The antibody in this run covers a patch of strands and loops on a small FeoA family protein from Crocinitomix, a surface that mixes charged side chains, hydrophobic ones and exposed backbone.

Target: MEIKLSDFKKGMKGKIIDVLENPVSTKLAEFGILPGVAFSILNRAPFKGPIFIQIDNNRIALRFKEAAFIVVE

Starting antibody: VH: QVQLVESGGGLVKPGGSLRLSCVSSGFDFSSNRMSWVRQAPGGGLEWVANIFSGGGIVYYVDSVKGRFTSSRDNTKNSLFLQLNSLRAEDTGIYYCTRGIQGFENWGQGTLVTVSS VL: DVVLTQSPLSLPVILGQPASISCRSSQSLVDSNGNIYLNWFQQRPGQSPRRLIYKVSNRASGVPERFSGSGSGTDFTLEISRVEAEDVGIYYCMQSLLRSETFGQGTKVEIK

Structure prediction before any mutation:
């Protein structure tokens, strides 16, 4: 069973290992959301709200649906 | 039962082109990273490309950048490698592999020979 | 690039005896989360490679218990506790960073 970025909790760190077929691939790539990249969860809103992540010095907000395309470990 | 079957290898002159295919079964192709690995005549293994599940992200070994292009058709469980501007050092057995975090399954390979 | 150096490159073995293969990395394979993606592959004569060990020490499905992996940081070892005839072939270490994977040169294992 694959773990998605949307499954990670506040404060957890991980690595992006795959990006599934999705309608926002250009946006994710522009944010630096690519296989091999490390990230941490800064915060997340309740009720499948936005998920705030850190990649290097960049802080990125993702919609829950967007984060669900990102396979992590 | 996972199966990976490569095809499209052959004999070609330097500067020529080939298109390799890999048809897969026994797993959910559309959610799996796929890779190409080649084996030189002396036995050495070299990773060639990683193509991620969405098909829009591909990483290549430096020696093939600009010459090789990998693609996939998730509706047909098919993986492709277009080989252009071939050189003698590209000679080898080309394997299709599956694995999110490595090369868990390997096909039987297809032979590419680049010779005058 | 990460260079993996295997030692020895040729390993004659005696049936029933232990055997050991070393793999040294030119740089640490520990990622920012503490994970180490060092793998071992076996290629029997006339066959495609198959994965033996992943993440340093985990045996892949169907791999006999006589195979074990260990190591840290830059130095890794594959051990065969008691060599069997079917263990002849070439063994490769491999690192996976998802952006660029590299293999060691291979170690050819033969029965004396």
């Amino acid at each position: 069973m694959e773990i998605k970025l949307s499954d990670f909790k506040k404060g957890m760190k991980g690595k992006i290992i795959d990006v599934l077929e999705n309608p926002v691939s250009t946006k994710l790539a522009e944010f630096g959301i690519l296989p091999g990249v490390a990230f941490s969860i800064l915060n997340r809103a309740p009720f499948k709200g936005p998920i705030f992540i850190q990649i290097d010095n960049n802080r990125i907000a993702l919609r829950f649906k967007e984060a669900a395309f990102i396979v992590v470990e | 039962q996972v199966q990976l079957v490569e095809s499209g290898g052959g004999l070609v002159k330097p500067g020529g082109s080939l298109r390799l295919s890999c048809v897969s079964s026994g797993f959910d192709f559309s959610s799996n990273r796929m890779s190409w690995v080649r084996q030189a005549p002396g036995g050495g293994l070299e990773w060639v490309a990683n193509i991620f599940s969405g098909g829009g992200i591909v990483y290549y070994v430096d020696s093939v950048k600009g010459r090789f292009t990998s693609s996939r058709d998730n509706t047909k469980n098919s993986l492709f490698l277009q080989l252009n501007s071939l050189r003698a050092e590209d000679t080898g057995i080309y394997y299709c592999t599956r694995g999110i975090q490595g090369f868990e399954n390997w096909g039987q390979g297809t032979l590419v020979t680049v010779s005058s | 690039d990460v260079v993996l150096t295997q030692s020895p490159l040729s390993l004659p073995v005696i049936l029933g005896q232990p055997a050991s293969i070393s793999c040294r990395s030119s740089q640490s394979l520990v990622d920012s989360n503490g994970n180490i993606y060092l793998n071992w592959f076996q290629q029997r004569p006339g066959q495609s490679p198959r994965r033996l060990i992943y993440k340093v020490s985990n045996r892949a499905s169907g791999v006999p218990e006589r195979f074990s992996g260990s190591g840290s940081g830059t130095d890794f070892t594959l051990e065969i506790s008691r060599v069997e005839a079917e263990d002849v072939g070439i063994y490769y270490c491999m690192q996976s960073l998802l952006r660029s994977e590299t293999f060691g040169q291979g170690t050819k294992v033969e029965i004396k």

All structures here are computed, and every change in binding is a model's judgement of the interface, not a measurement. Antibody residues carry VH or VL and are numbered sequentially along each chain. Residues without a prefix belong to the target.

At the start, CDR-H2 lies against the D18 to L20 stretch and P35, while VL loops reach K15, I17 and E73. Each variant is built on the baseline, the best design so far, and compared with it.

## VL K55->Y

What happens when this CDR-L2 lysine becomes tyrosine?

Result: Predicted affinity is far lower. VL K55 forms a salt bridge with E73, which a neutral tyrosine cannot replace. The model finds no reliable pose for the variant, suggesting that the charge pair helps anchor VL. The starting design remains the baseline.

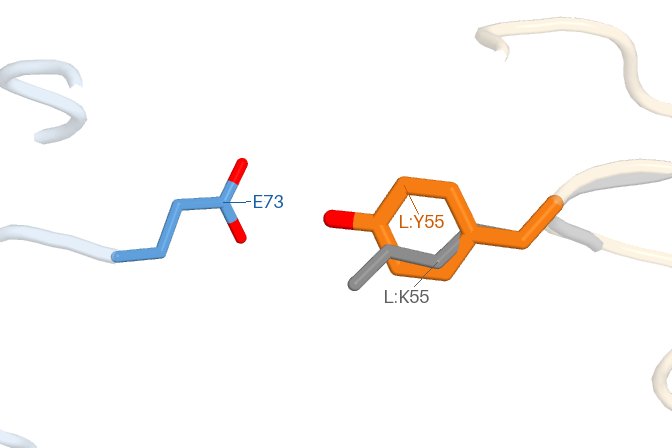
VL K55->Y near E73, overlaid on the baseline pose, with the old side chain gray, the new one orange and target residues blue. Dashes in these pictures mark polar contacts in a single prediction; a bond that most other predictions lack is treated as absent in the text.

## VL Y37->E + VL L97->F

How does an acid in CDR-L1 fare alongside an aromatic ring in CDR-L3?

Result: The pair is predicted to strengthen binding greatly and becomes the baseline. VL Y37 packed against K15 and E73 and hydrogen-bonded to E73, whereas the glutamate puts a like charge near E73. VL L97 had no consistent contact, and the phenylalanine only grazes G36. VH I100 also loses its packing on I17, and VH Q101 its hydrogen bond to E73. These contacts do not explain the gain, and neither mutation can be credited alone.

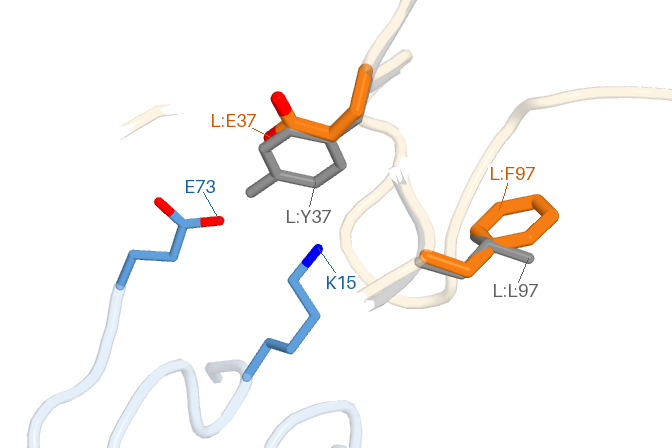
VL Y37->E + VL L97->F, shown with K15 and E73.

## VH S53->N + VL R99->N

What do asparagines do in CDR-H2 and CDR-L3?

Result: This variant scores far below the baseline. VH S53 hydrogen-bonds to D18 through both backbone and side chain and rests against L20, while VL R99 only brushes P35, G36 and V37. Disturbing the serine is a plausible cause, but the paired changes and an uncertain pose leave that open.

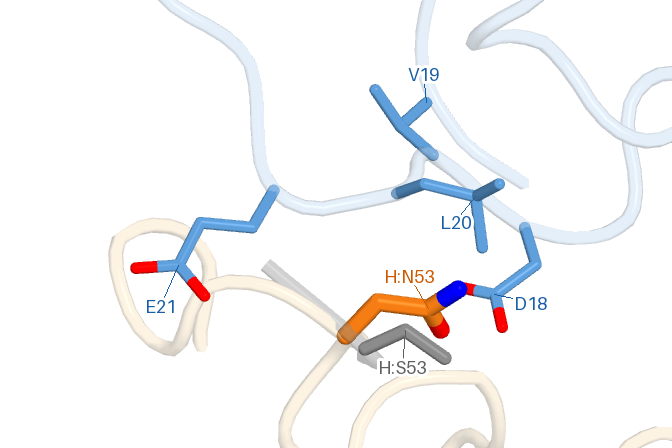
VH S53->N overlaid on the baseline pose beside D18, V19, L20 and E21.

## VH G54->V + VH Y59->R

How does CDR-H2 respond to a valine and an arginine?

Result: Predicted binding is much weaker, with no dependable pose. VH G54 makes a backbone-to-backbone hydrogen bond with V19, and VH Y59 bonds to the backbone of P35. A branched valine may hinder that close approach, and arginine swaps a firm ring for a flexible charge. Either could be responsible.

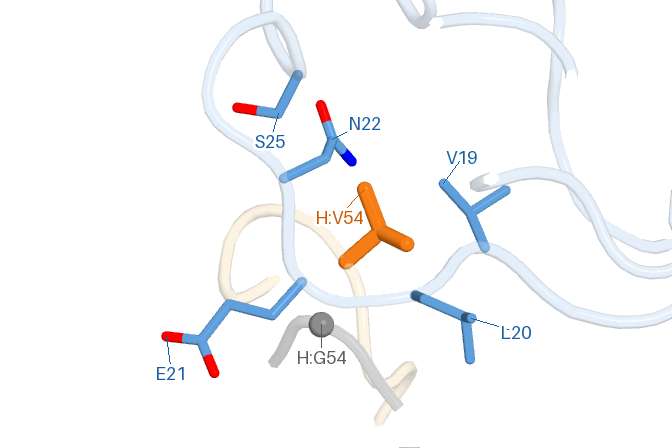
VH G54->V overlaid on the baseline pose near V19, L20, E21, N22 and S25.

## VH F52->N

What if this CDR-H2 ring becomes a small amide?

Result: The mutation is predicted to weaken binding sharply. VH F52 packs against D18 and P35, and aromatic faces suit proline rings well. Asparagine offers little such surface, which may be why the model cannot place the antibody with confidence.

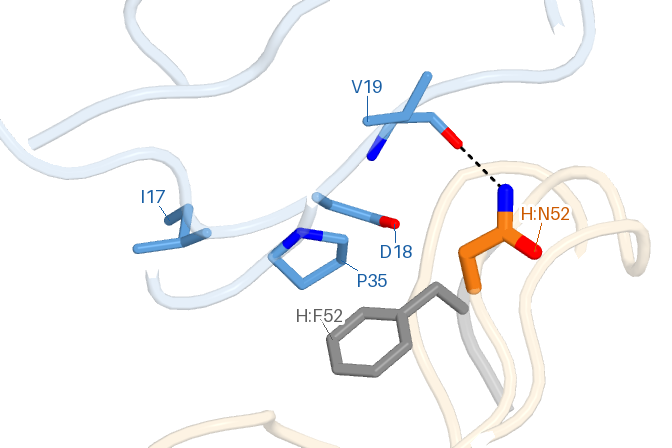
VH F52->N with I17, D18, V19 and P35.

## VH S53->Q

How does glutamine compare with serine here?

Result: Predicted affinity drops steeply, and the pose becomes uncertain. Glutamine can form hydrogen bonds, but its polar group sits farther out than the serine hydroxyl. The fit against D18 and L20 probably depends on geometry as well as polarity.

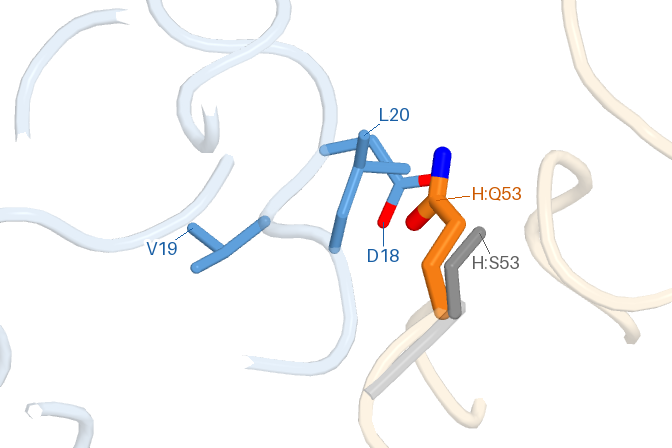
VH S53->Q overlaid on the baseline pose beside D18, V19 and L20.

## VH F52->Y

What does adding a hydroxyl to the ring do?

Result: The variant falls far below the baseline. Tyrosine still packs against D18 and P35. VH I100 even regains I17, and VL L98 adds K15 and P35. The contacts do not account for the drop, though the hydroxyl may be poorly accommodated.

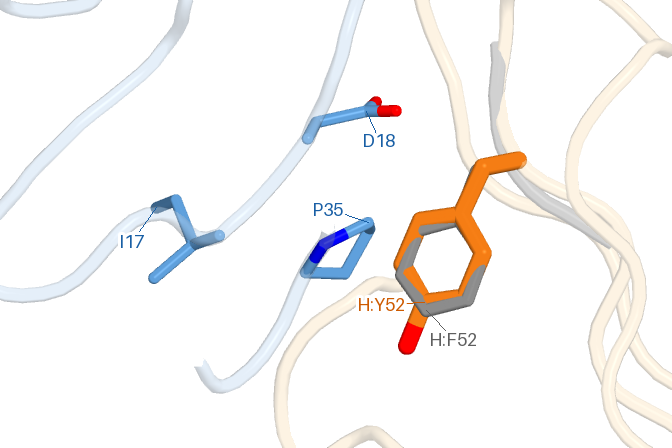
VH F52->Y with I17, D18 and P35.

## VH Y59->A

What follows from trimming this CDR-H2 tyrosine to alanine?

Result: Binding is predicted to be far weaker, and no convincing pose emerges. Alanine removes both the ring and the hydroxyl that bonds to the backbone of P35. The tyrosine appears to matter, but this variant cannot say which part matters more.

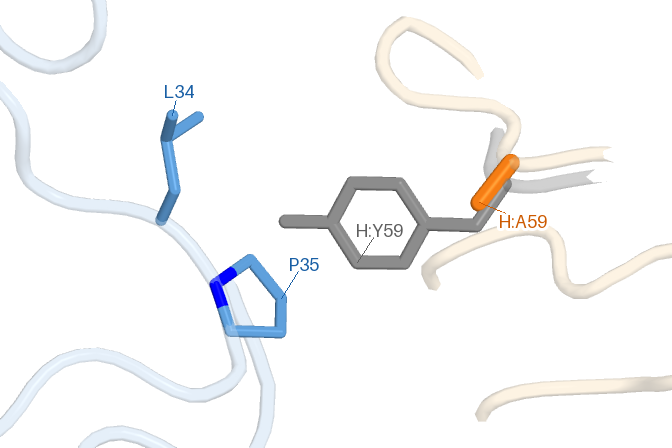
VH Y59->A overlaid on the baseline pose near L34 and P35.

## VH F52->P

How does proline fare in place of phenylalanine?

Result: It scores far below the baseline, without a settled pose. Proline lacks the reach of the ring that covers D18 and P35. It also constrains the backbone, which could disturb the neighbouring hydrogen bonds of VH S53 and VH G54.

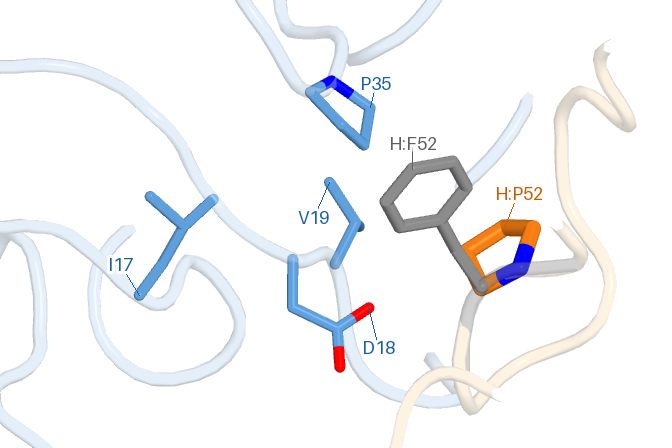
VH F52->P overlaid on the baseline pose with I17, D18, V19 and P35.

## VH S53->G + VL R99->Q

What about glycine in CDR-H2 with glutamine in CDR-L3?

Result: Predicted affinity is much lower, and the antibody's placement is unreliable. Glycine removes the hydroxyl that engages D18 and may loosen the loop. Glutamine removes a charge at the fringe of P35, G36 and V37. Their effects cannot be separated.

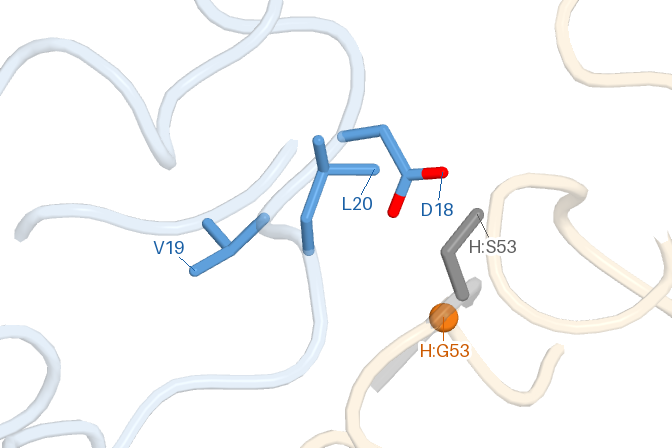
VH S53->G with D18, V19 and L20.

## VH N32->I + VH S53->N

What happens with isoleucine in CDR-H1 and asparagine in CDR-H2?

Result: Together they are predicted to weaken binding greatly, leaving no trustworthy pose. VH N32 lies at the edge of D18, where isoleucine offers an acid no polar partner. Both variants carrying VH S53->N fare badly, which casts suspicion on it without isolating it.

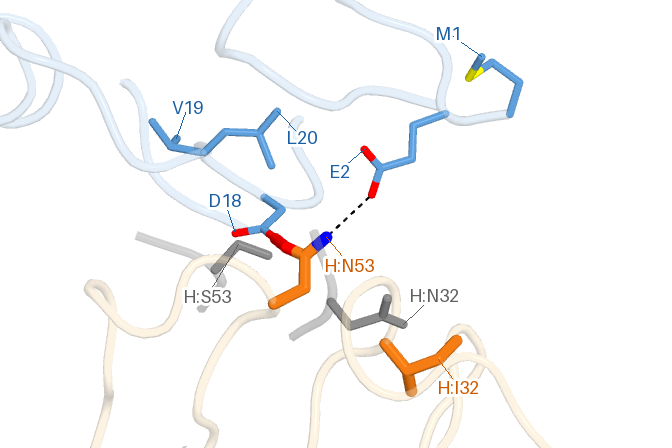
VH S53->N + VH N32->I with M1, E2, D18, V19 and L20.

## VL L98->P

What does proline do at this CDR-L3 position?

Result: The variant scores far below the baseline. Leucine packs against I17 and G36, while proline keeps G36 but trades I17 for P35. The salt bridge from VL K55 to E73 also disappears. Leucine's hydrophobic reach to I17 may help hold VL in position.

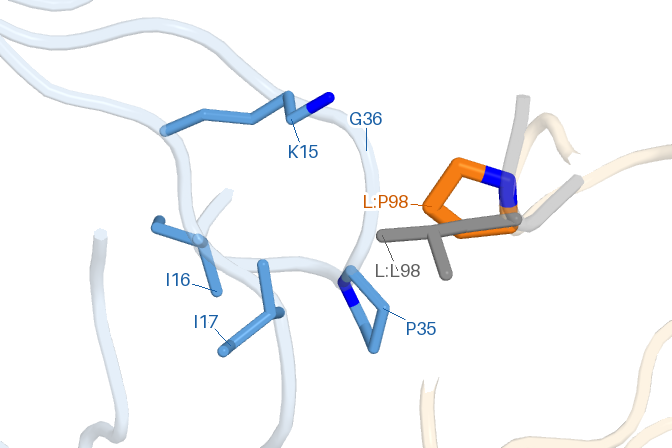
VL L98->P with K15, I16, I17, P35 and G36.

## VH S53->K

How does a positive charge fare at this position?

Result: Predicted binding weakens sharply. Lysine might seem a natural partner for D18, yet the model reaches no confident arrangement. Its long chain probably cannot reproduce the serine's short-range hydrogen bonding.

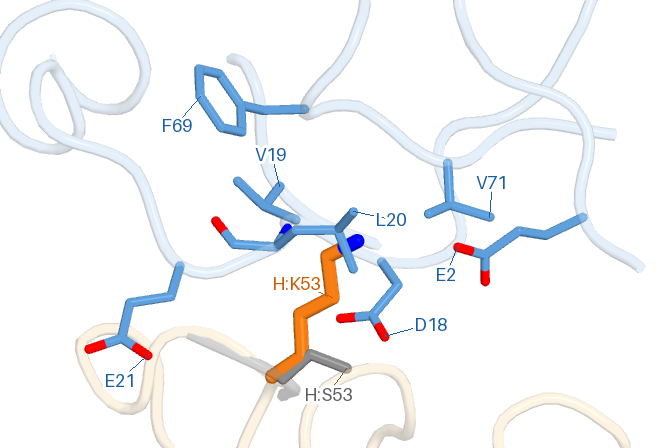
VH S53->K overlaid on the baseline pose with E2, D18, L20, E21, F69 and V71.

## VL S32->G

What comes of removing this CDR-L1 side chain?

Result: Predicted affinity is far lower, with the pose in doubt. VL S32 only skims A38, too little contact to explain the loss. Glycine may make the loop more flexible right beside VL D31, the salt-bridge partner of K15 in the starting design.

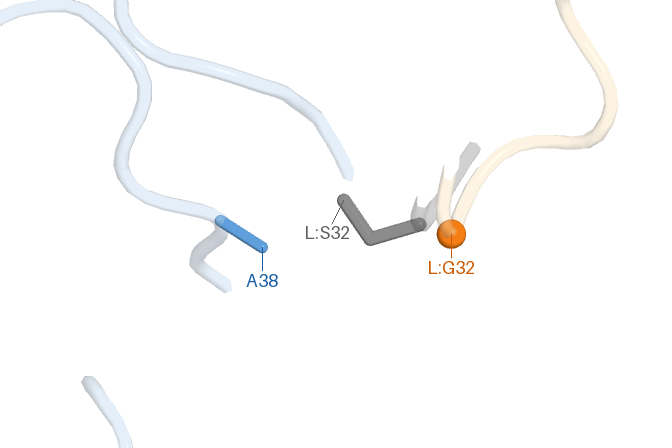
VL S32->G overlaid on the baseline pose near A38.

## VH S30->L + VH F52->W

What do bulkier side chains in CDR-H1 and CDR-H2 bring?

Result: The pair lands far below the baseline. Tryptophan keeps D18 and P35 and adds I17. Leucine, like the serine before it, only brushes L20, and now E21 too. The added contacts do not explain the decline, and neither mutation is tested alone.

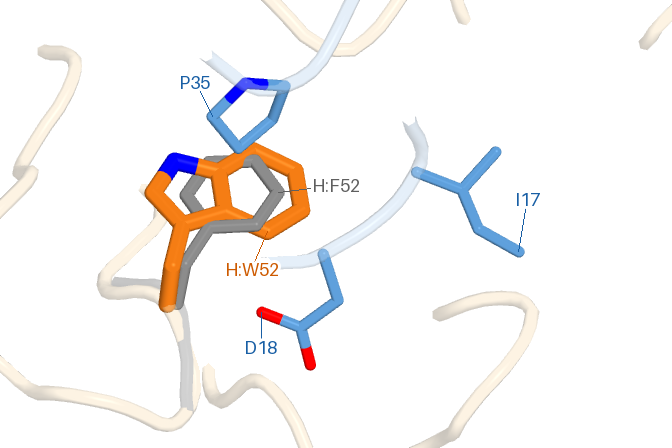
VH F52->W with I17, D18 and P35.

## VH I57->F

What happens when this CDR-H2 isoleucine becomes aromatic?

Result: The mutation is predicted to strengthen binding and joins the baseline. Isoleucine packs against V19, L34 and P35. Phenylalanine keeps all three and reaches S25 and A29 on a helix, probably filling this largely hydrophobic patch more completely.

Nearby, VL L98 gains P35, while VL R99 packs against L34 and hydrogen-bonds to the backbone of P35. VH Y59 loses its own bond to that backbone, so that bond seems dispensable in this setting.

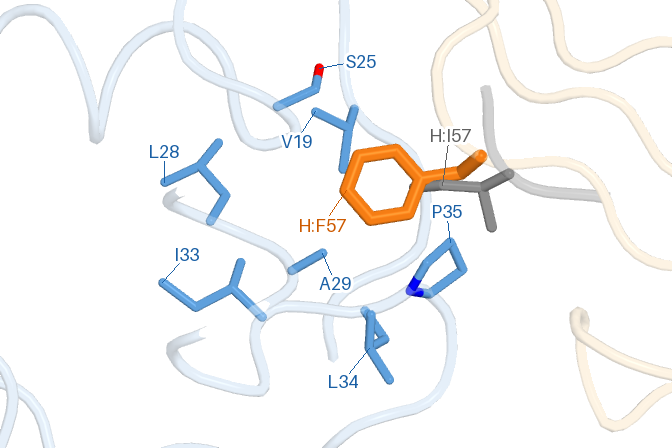
VH I57->F with V19, S25, L28, A29, I33, L34 and P35.

## VL N33->E + VL L98->T

How do glutamate in CDR-L1 and threonine in CDR-L3 fare together?

Result: The variant scores far below the new baseline and has no clear pose. VL N33 packs against G14 and hydrogen-bonds to the backbone of E73, where glutamate would bring more negative charge. Threonine is shorter and more polar than the leucine covering I17, P35 and G36. Either change could contribute.

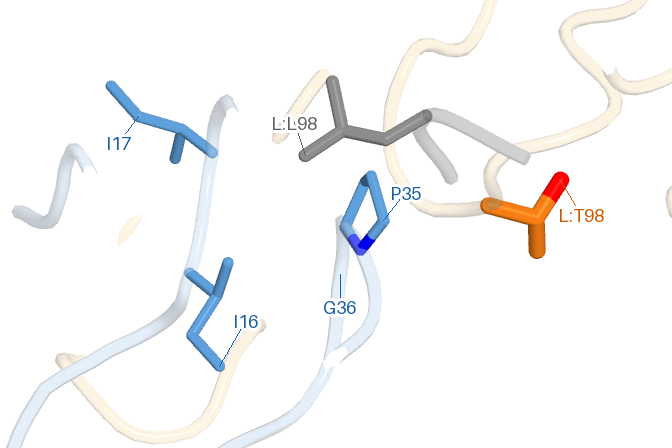
VL L98->T overlaid on the baseline pose with I16, I17, P35 and G36.

## VH S53->T

What difference does one extra methyl group make?

Result: Predicted affinity is much lower. Threonine keeps the hydrogen bonds to D18 and adds one to the backbone of V19. However, its packing moves from L20 to D18, and framework residue VH N74 loses its hydrogen bond to E21. The methyl may shift the loop enough to spoil the surrounding fit.

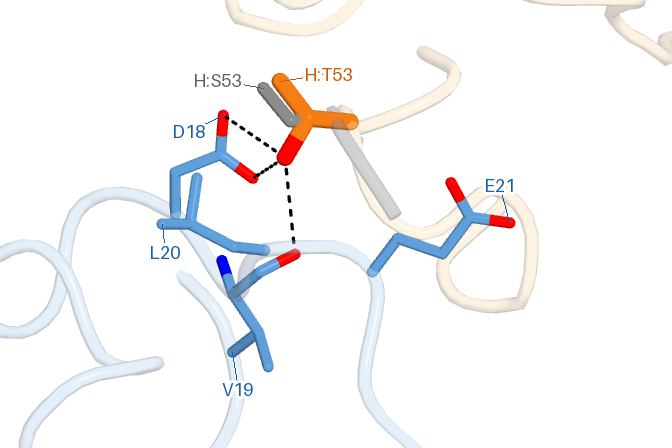
VH S53->T with D18, V19, L20 and E21.

## The final design and what the target wants

The best design carries VH I57->F + VL Y37->E + VL L97->F. It scores far above the start, and its modelled interface is confident.

Final sequence: VH: QVQLVESGGGLVKPGGSLRLSCVSSGFDFSSNRMSWVRQAPGGGLEWVANIFSGGGFVYYVDSVKGRFTSSRDNTKNSLFLQLNSLRAEDTGIYYCTRGIQGFENWGQGTLVTVSS VL: DVVLTQSPLSLPVILGQPASISCRSSQSLVDSNGNIELNWFQQRPGQSPRRLIYKVSNRASGVPERFSGSGSGTDFTLEISRVEAEDVGIYYCMQSFLRSETFGQGTKVEIK

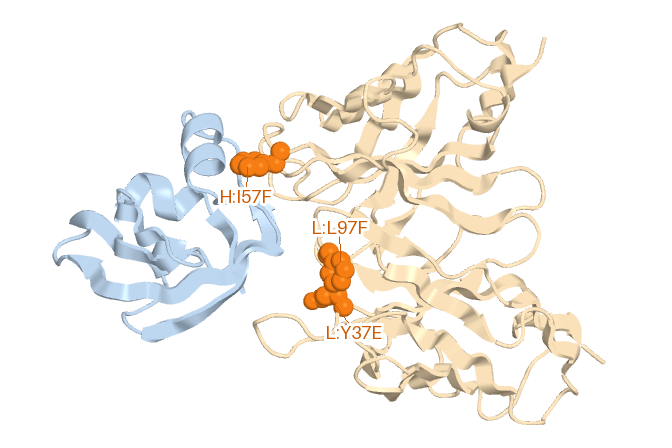
The whole final complex, with the target pale blue, the antibody pale orange and side chains that differ from the start as orange spheres.

The predictions favor a close CDR-H2 fit along D18 to L20. That means phenylalanine at VH 52 over D18 and P35, serine at VH 53 bonding to D18, and glycine at VH 54 against the backbone of V19, although the glycine is changed only in a pair. VH N74 adds a hydrogen bond to E21.

Around L34 and P35, they favor hydrophobic cover: phenylalanine at VH 57 reaching toward the helix, tyrosine at VH 59, and leucine at VL 98 extending to I17. VL R99 also bonds to the backbone of P35.

At the charged edge, they favor lysine at VL 55 opposite E73, with VL D31 pairing with K15 and VL N33 meeting the backbone of E73. VL E37 and VL F97 are supported only as a pair, and they give no grounds for placing acids near E73 in general.

The changes to avoid, by these predictions, are substitutions at VH 52 and VH 53, even conservative ones, along with loss of the VL 55 charge, trimming of VH Y59, proline at VL 98 and glycine at VL 32. Extra contacts alone are a poor guide, and the one single mutation that helps extends hydrophobic packing while keeping its position's existing partners.